The target is a DUF2914 domain-containing protein from Campylobacterales.

Target sequence: MKKILLFMLLLSLSLFAQENKPEVDCLILEDENSIICKYILSRETTDKNITFEWIDPEGNVSRTKDVVVLSNHGSAYDFRYINGRQKGIWTFRVIDNNQIYKTEFEIK

Starting nanobody, numbered sequentially rather than by an antibody scheme: QVQLQESGGGLVQPGGSLRLSCAASGYTSRAGAMNWVRQAPGEGREWVSGIVAALDLTYYADSVKGRFTIARDNVKNTLYLLMDSLKSDDTAVYYCARPKSGSTPYSGYDYWGQGTQVTVSS

In silico complex, binder last:
């Protein structure tokens, strides 16, 4: 009985922790010479306005994209082609009300 | 240039099922969303479902969630919509469409197919 109770407790903690974390991640598609970035967020009952910013290795904002996440949806994305872009560490930044989330990727 | 051709529409009774296909020719990116959009007679176009294959993300309008399934075969470059538990309100011409750019699947389309008619009637 104690092992079953501990297992149930661990399951509930895991579900609780996942509910509270937005996710920002980028994936390089080498075969398509492109980079795609996603923002995963908690679903809300109303539409939400967010902003994406692509920041180049020199710290300049290379692209700004305003996005509406419809009510009861939990993700948004943007993509760009890699050709001709500055090599180095880039930042994909998400502005969601007063919160900022970001991740880095490298164009080699 | 991308060309999109829908097929698989038809007449079906309420509660029935259909599978729609959209064959894409020309270059298609896994980064761009692909979508199903429908238009009932005398109404505006309504977004139904979308998929971003590169991210394994699927999206559904509330009106079809739980009844419709979107899938993409990247090898055949073909988009599918499996429609179950069809209702009379699902009667429409169904189009596959691609957005002008990334962001979300439910805004801005620059490539459209010719459409396939789905009719749900008893």
């Amino acid at each position: 009985m104690k092992k079953i109770l501990l297992f149930m407790l661990l399951l509930s903690l895991s579900l609780f922790a996942q509910e509270n974390k937005p996710e920002v991640d980028c994936l390089i598609l080498e075969d398509e010479n492109s980079i795609i970035c996603k923002y995963i967020l908690s679903r809300e009952t109303t539409d939400k306005n967010i902003t994406f910013e692509w920041i180049d290795p020199e710290g300049n904002v290379s692209r700004t994209k305003d996005v509406v996440v419809l009510s009861n949806h939990g993700s948004a994305y943007d993509f760009r082609y890699i050709n001709g872009r500055q090599k180095g560490i880039w930042t994909f930044r998400v502005i969601d009300n007063n919160q900022i989330y970001k991740t880095e990727f490298e164009i080699k | 240039q991308v060309q999109l051709q829908e097929s698989g529409g038809g007449l079906v009774q309420p509660g029935g099922s259909l599978r729609l296909s959209c064959a894409a020719s020309g270059y298609t990116s896994r980064a761009g969303a692909m979508n199903w959009v429908r238009q009932a007679p005398g109404e505006g176009r309504e977004w139904v479902s979308g998929i971003v294959a590169a991210l394994d993300l699927t999206y559904y309008a509330d009106s079809v969630k739980g009844r419709f399934t979107i899938a993409r075969d990247n090898v055949k470059n073909t988009l599918y919509l499996l429609m179950d538990s069809l209702k009379s309100d699902d009667t429409a011409v169904y189009y596959c469409a691609r957005p002008k750019s990334g962001s979300t699947p439910y805004s801005g389309y620059d490539y459209w197919g010719q459409g396939t008619q789905v009719t749900v009637s008893s």

All structures and outcomes here are computed predictions, not experimental measurements.

## Design 1: S103L

In the starting nanobody, our first baseline, S103 of CDR3 grazes target K65 and Y77. Is it true that S103L would leave predicted binding unaffected?

Prediction: No, binding would drop.

The model finds no reliable placement for this variant, perhaps because leucine needs more room than serine has here. The baseline stays.

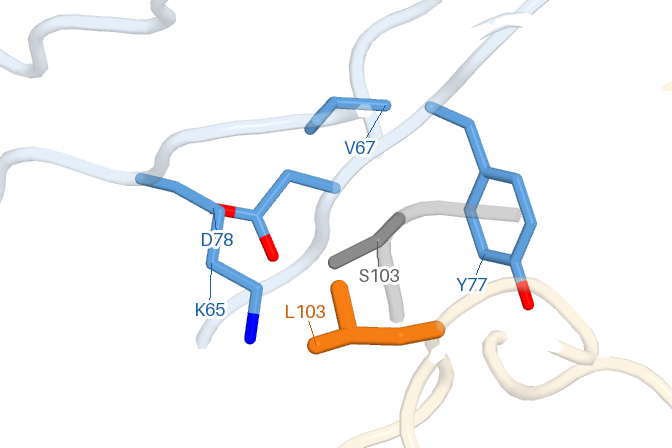
S103L laid onto the baseline's pose, with the old side chain gray, the new one orange and target K65, V67, Y77 and D78 blue. Dashes in these pictures mark polar contacts in a single prediction; some don't hold up in repeat predictions, and the text doesn't count them.

## Design 2: A33D

Binder A33, in CDR1, lightly touches target Y77. If A33D were the only difference from the baseline, would modelled binding remain the same?

Prediction: No, it would decrease.

The docking becomes uncertain. A carboxylate beside an aromatic ring may give up water without gaining a charged partner. Alanine stays.

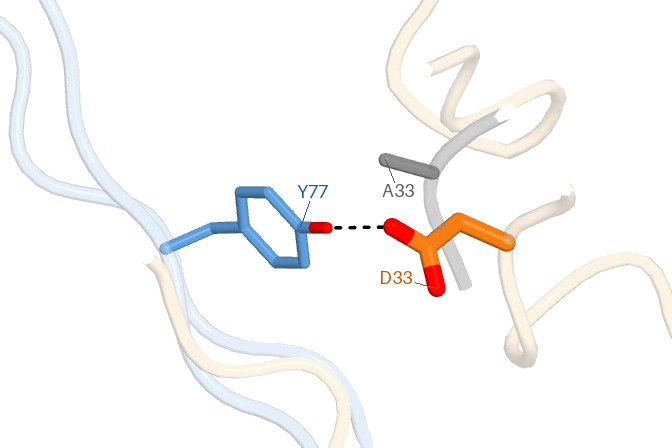
A33D beside target Y77.

## Design 3: V52I

In CDR2, V52 rests against target Y77. How does V52I change predicted binding?

Prediction: It erodes binding.

No dependable complex emerges. Isoleucine keeps valine's branched, nonpolar character and adds just one carbon, which suggests a tight fit here. The mutation is dropped.

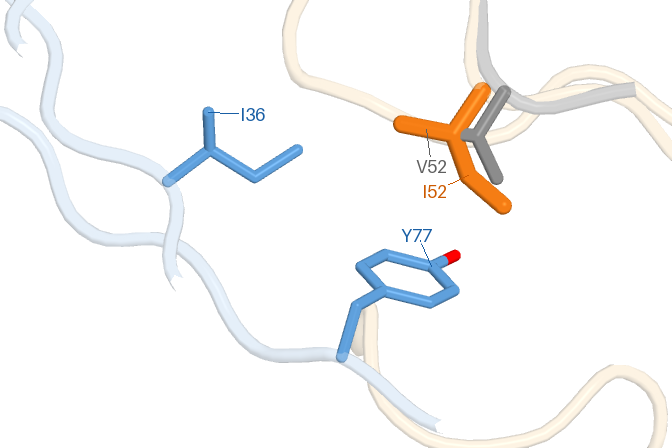
V52I with target I36 and Y77.

## Design 4: V52K

The same binder valine, lying against target Y77, now becomes a flexible, positively charged lysine. Is it true that V52K would leave expected binding unchanged?

Prediction: No, binding would fall.

Again the nanobody cannot be placed with confidence. Both replacements are larger than valine, so crowding could explain both, and lysine may also bury a charge. V52 remains.

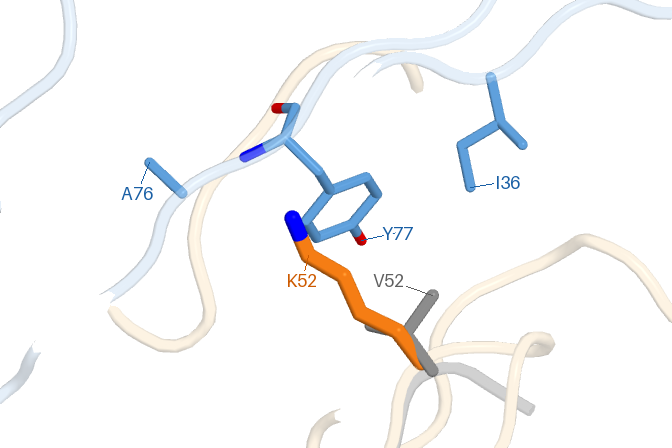
V52K laid onto the baseline's pose, near target I36, A76 and Y77.

## Design 5: A31V

The methyl group of A31, in CDR1, meets target I36 and F79. With A31V as the only difference, would predicted binding remain the same?

Prediction: No, it would increase.

Valine keeps both partners and also reaches target S34. Its compact nonpolar branch probably fills this largely hydrophobic patch more completely. This design becomes the baseline.

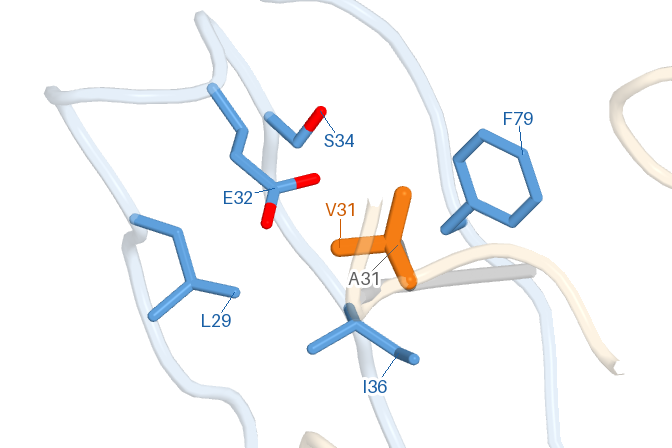
A31V among target L29, E32, S34, I36 and F79.

## Design 6: V31K

Binder V31 now sits against target S34, I36 and F79. Briefly, what does V31K do to modelled binding?

Prediction: It weakens binding.

Lysine forms a salt bridge with target E32, hydrogen-bonds to S34 and touches L29, F79 and Y81, while binder A54 gains target L29. Yet position 31 loses target I36. The new polar contacts apparently do not repay that lost packing and the cost of partly burying a charge. Valine stays.

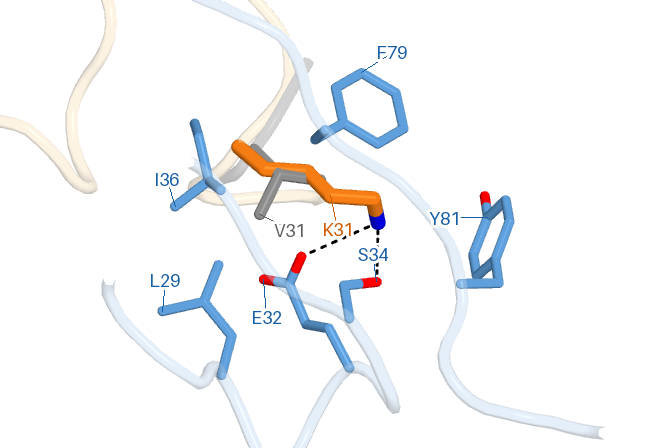
V31K among target L29, E32, S34, I36, F79 and Y81.

## Design 7: G102I

G102, in CDR3, makes a backbone hydrogen bond to target K65. Is it true that G102I would leave predicted binding unaffected?

Prediction: No, binding would drop.

Isoleucine reaches target F79, but the hydrogen bond disappears. Binder L57 gains target K38, while binder A54 and Y106 lose target I36 and L70, respectively. Glycine may allow a loop shape that a branched residue cannot adopt, and it is retained.

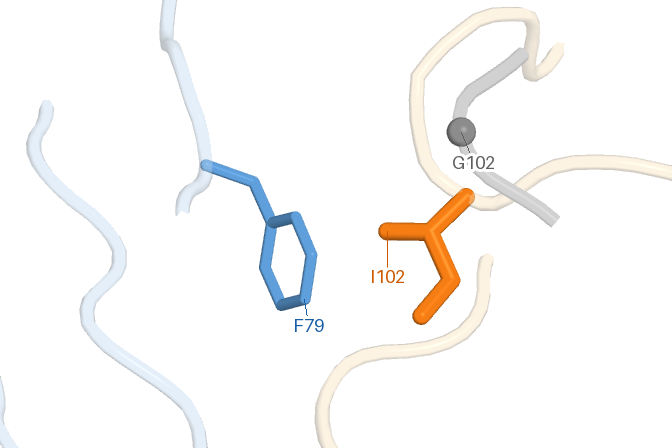
G102I near target F79, with the old binder laid onto the new pose.

## Design 8: V31E

Return to binder V31 and its target partners S34, I36 and F79. If V31E were the only change, would expected binding stay the same?

Prediction: No, it would decrease.

Glutamate instead lies against target L29 and the likewise negative E32. Binder R30 loses its salt bridge to E32, and binder A54 trades target I36 for L29. Repulsion likely adds to the lost packing. With either charge faring worse, this position seems to prefer a nonpolar group, and V31 stays.

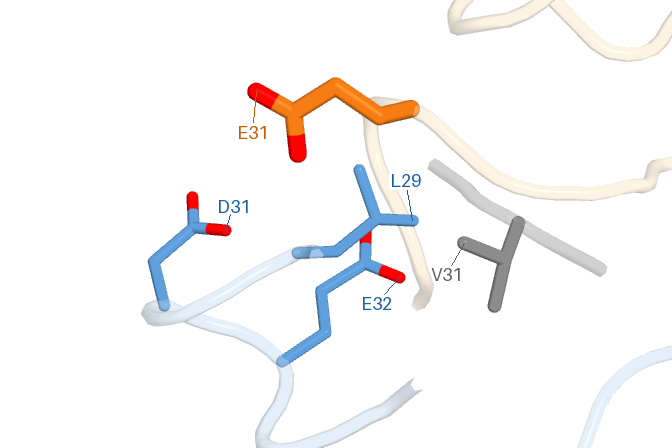
V31E near target L29, D31 and E32, with the old binder laid onto the new pose.

## Design 9: Y59T

Y59, in CDR2, leans on target H73 and hydrogen-bonds to target S75. In short, how does Y59T change predicted binding?

Prediction: It erodes binding.

Threonine only brushes S75, probably being too short to stand in for tyrosine's ring and distant hydroxyl. Binder A33 gains a backbone hydrogen bond to target Y77, and binder W47 meets H73, but these evidently do not compensate. Tyrosine is kept.

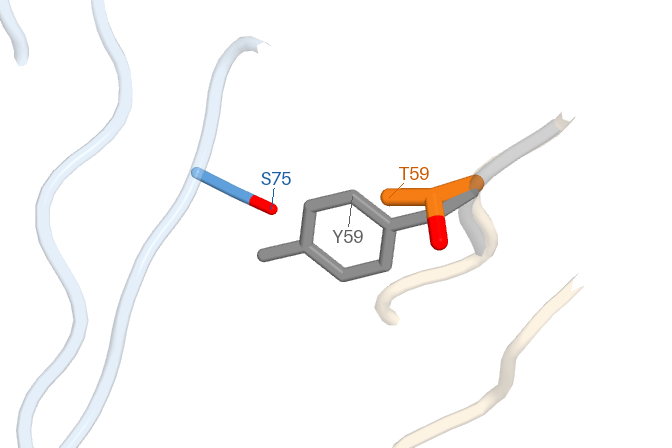
Y59T near target S75, with the old binder laid onto the new pose.

## Design 10: S29H

In CDR1, S29 hydrogen-bonds to target E32. Is it true that S29H would make no difference to modelled binding?

Prediction: No, binding would drop.

The modelled arrangement is too uncertain to give contacts. Histidine can also donate a hydrogen bond, but its ring may not fit where the small hydroxyl does. Serine stays.

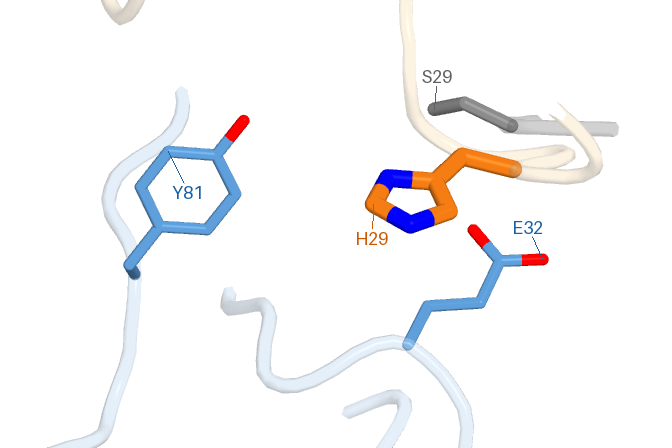
S29H with target E32 and Y81.

## Design 11: L55P

L55, in CDR2, nestles among target I36, K38 and Y77. If L55P were the only difference from the baseline, would predicted binding remain the same?

Prediction: No, it would decrease sharply.

The model settles on no trustworthy complex. Proline lacks leucine's reach and restricts the backbone, so it could both remove packing and distort the loop. The baseline keeps L55.

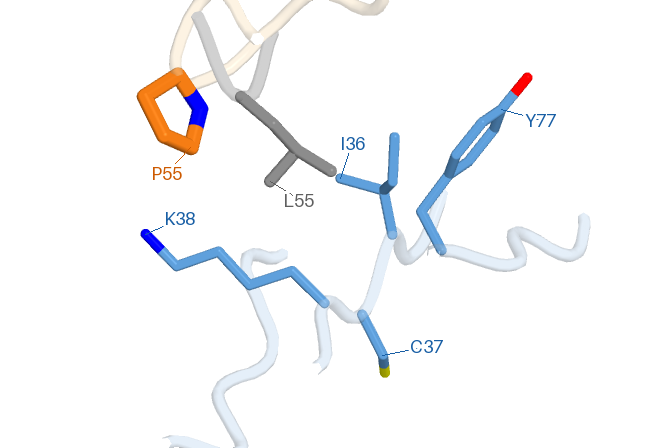
L55P laid onto the baseline's pose, near target I36, C37, K38 and Y77.

## Design 12: T104Q

T104, in CDR3, makes only glancing contact with target V67. How does T104Q change expected binding?

Prediction: It boosts binding.

Glutamine lies along target V67, A76 and Y77 and hydrogen-bonds to the Y77 backbone. Binder Y106 also gains a hydrogen bond to the backbone of target V68, and binder W47 meets target H73. The longer side chain likely brings its amide within reach of the target strand. This is the new baseline.

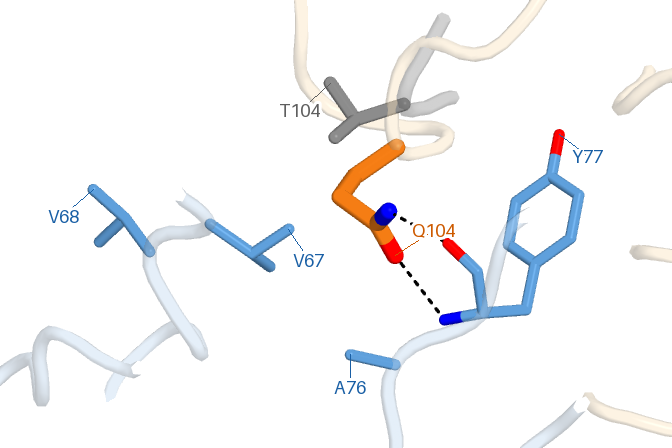
T104Q with target V67, V68, A76 and Y77.

## Design 13: P99N

P99, in CDR3, has no lasting contact with the target. Is it true that P99N would leave predicted binding unaffected?

Prediction: No, binding would rise.

Asparagine has no consistent target partner either, so contacts do not explain the gain. Removing proline's constraint might help the loop settle. P99N joins the baseline.

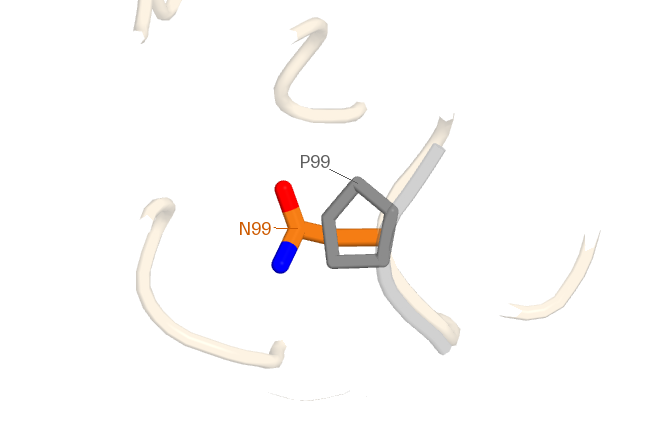
P99N, with no target residue close enough to be drawn.

## Design 14: S101D

S101, in CDR3, skims target K65 and F79. With S101D as the only difference, would modelled binding remain the same?

Prediction: Yes, it would remain about the same.

Aspartate sits more firmly against F79 but forms no salt bridge with target K65. The cost of shielding its charge from water may cancel the added contact. The mutation is not carried forward.

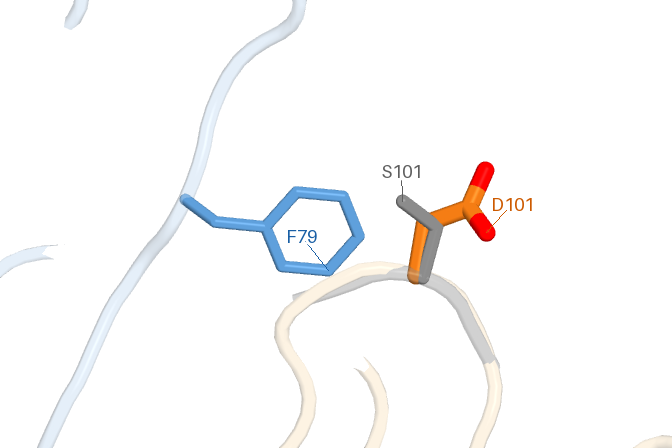
S101D beside target F79.

## Design 15: S107E

S107, also in CDR3, does not consistently touch the target. Briefly, what does S107E do to predicted binding?

Prediction: It strengthens binding.

Glutamate only grazes target V68, too little to explain the result. An effect on loop shape or longer-range electrostatics is possible. S107E enters the baseline.

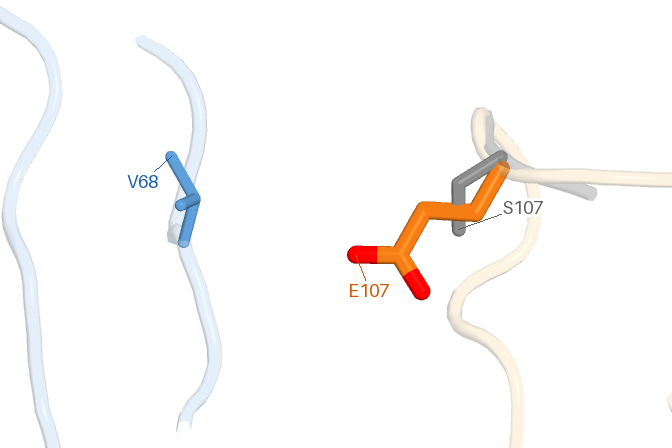
S107E near target V68.

## Design 16: Q104Y

Binder Q104 contacts target V67, A76 and Y77 and hydrogen-bonds to the Y77 backbone. Is it true that Q104Y would leave expected binding unaffected?

Prediction: No, binding would drop steeply.

Tyrosine gives up all of these for target L70. Binder V31 gains target L29, and binder K65 moves away from the like-charged target R43, but hydrogen bonds from binder A33 to target Y77 and from binder D62 to target N72 vanish. The rigid ring probably cannot occupy glutamine's place and shifts the whole nanobody. Q104 stays.

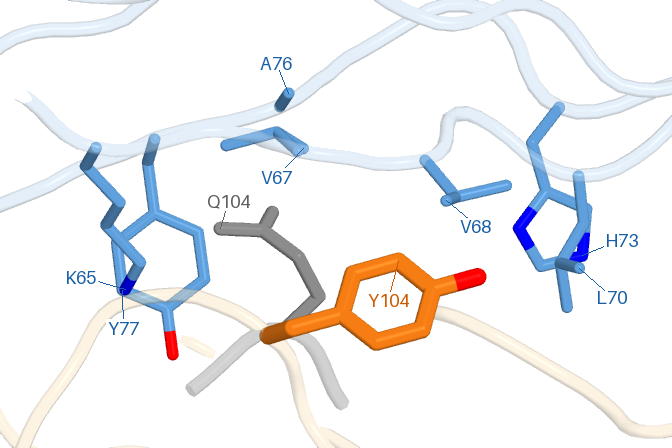
Q104Y with target K65, V67, V68, L70, H73, A76 and Y77.

## What this target wants

The best design combines A31V, P99N, T104Q and S107E. It is predicted to bind far better than the starting nanobody, and its interface is modelled with confidence.

Final sequence: QVQLQESGGGLVQPGGSLRLSCAASGYTSRVGAMNWVRQAPGEGREWVSGIVAALDLTYYADSVKGRFTIARDNVKNTLYLLMDSLKSDDTAVYYCARNKSGSQPYEGYDYWGQGTQVTVSS

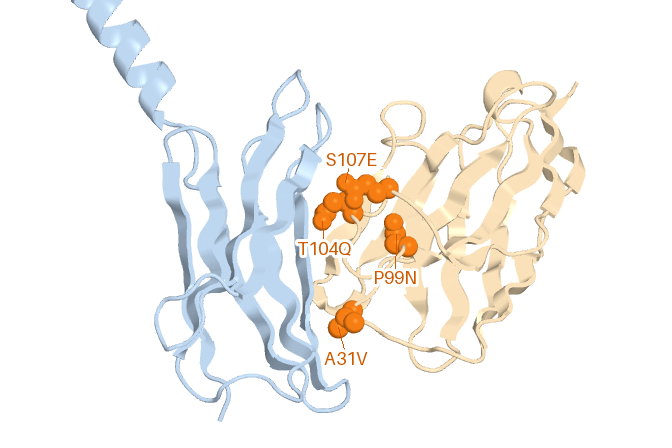
The final complex, with the target pale blue, the binder pale orange and the side chains that differ from the start as orange spheres.

The predictions favor closely fitted nonpolar side chains over target I36, Y77 and F79: valine at binder positions 31 and 52, and leucine at 55. Target Y77 is also a hub for hydrogen bonds, involving the backbone at binder A33 and S103 as well as Q104, where a slender, flexible amide does better than threonine or tyrosine.

Around this core, the favored design pairs binder S29 with target E32, and the positive binder R30 with target D31 and E32. It keeps a tyrosine at binder position 59 to span target H73 and S75, and a glycine at 102, with its backbone bond to target K65. Binder Y106 engages target V68 and L70. Binder N99 and E107 are favored too, although their contacts do not reveal why.

The predictions argue against charge at binder position 31, aspartate at 33, a shorter side chain at 59 and the bulkier replacements tried at 29, 52, 102 and 103. They weigh most heavily against proline at 55 and tyrosine at 104.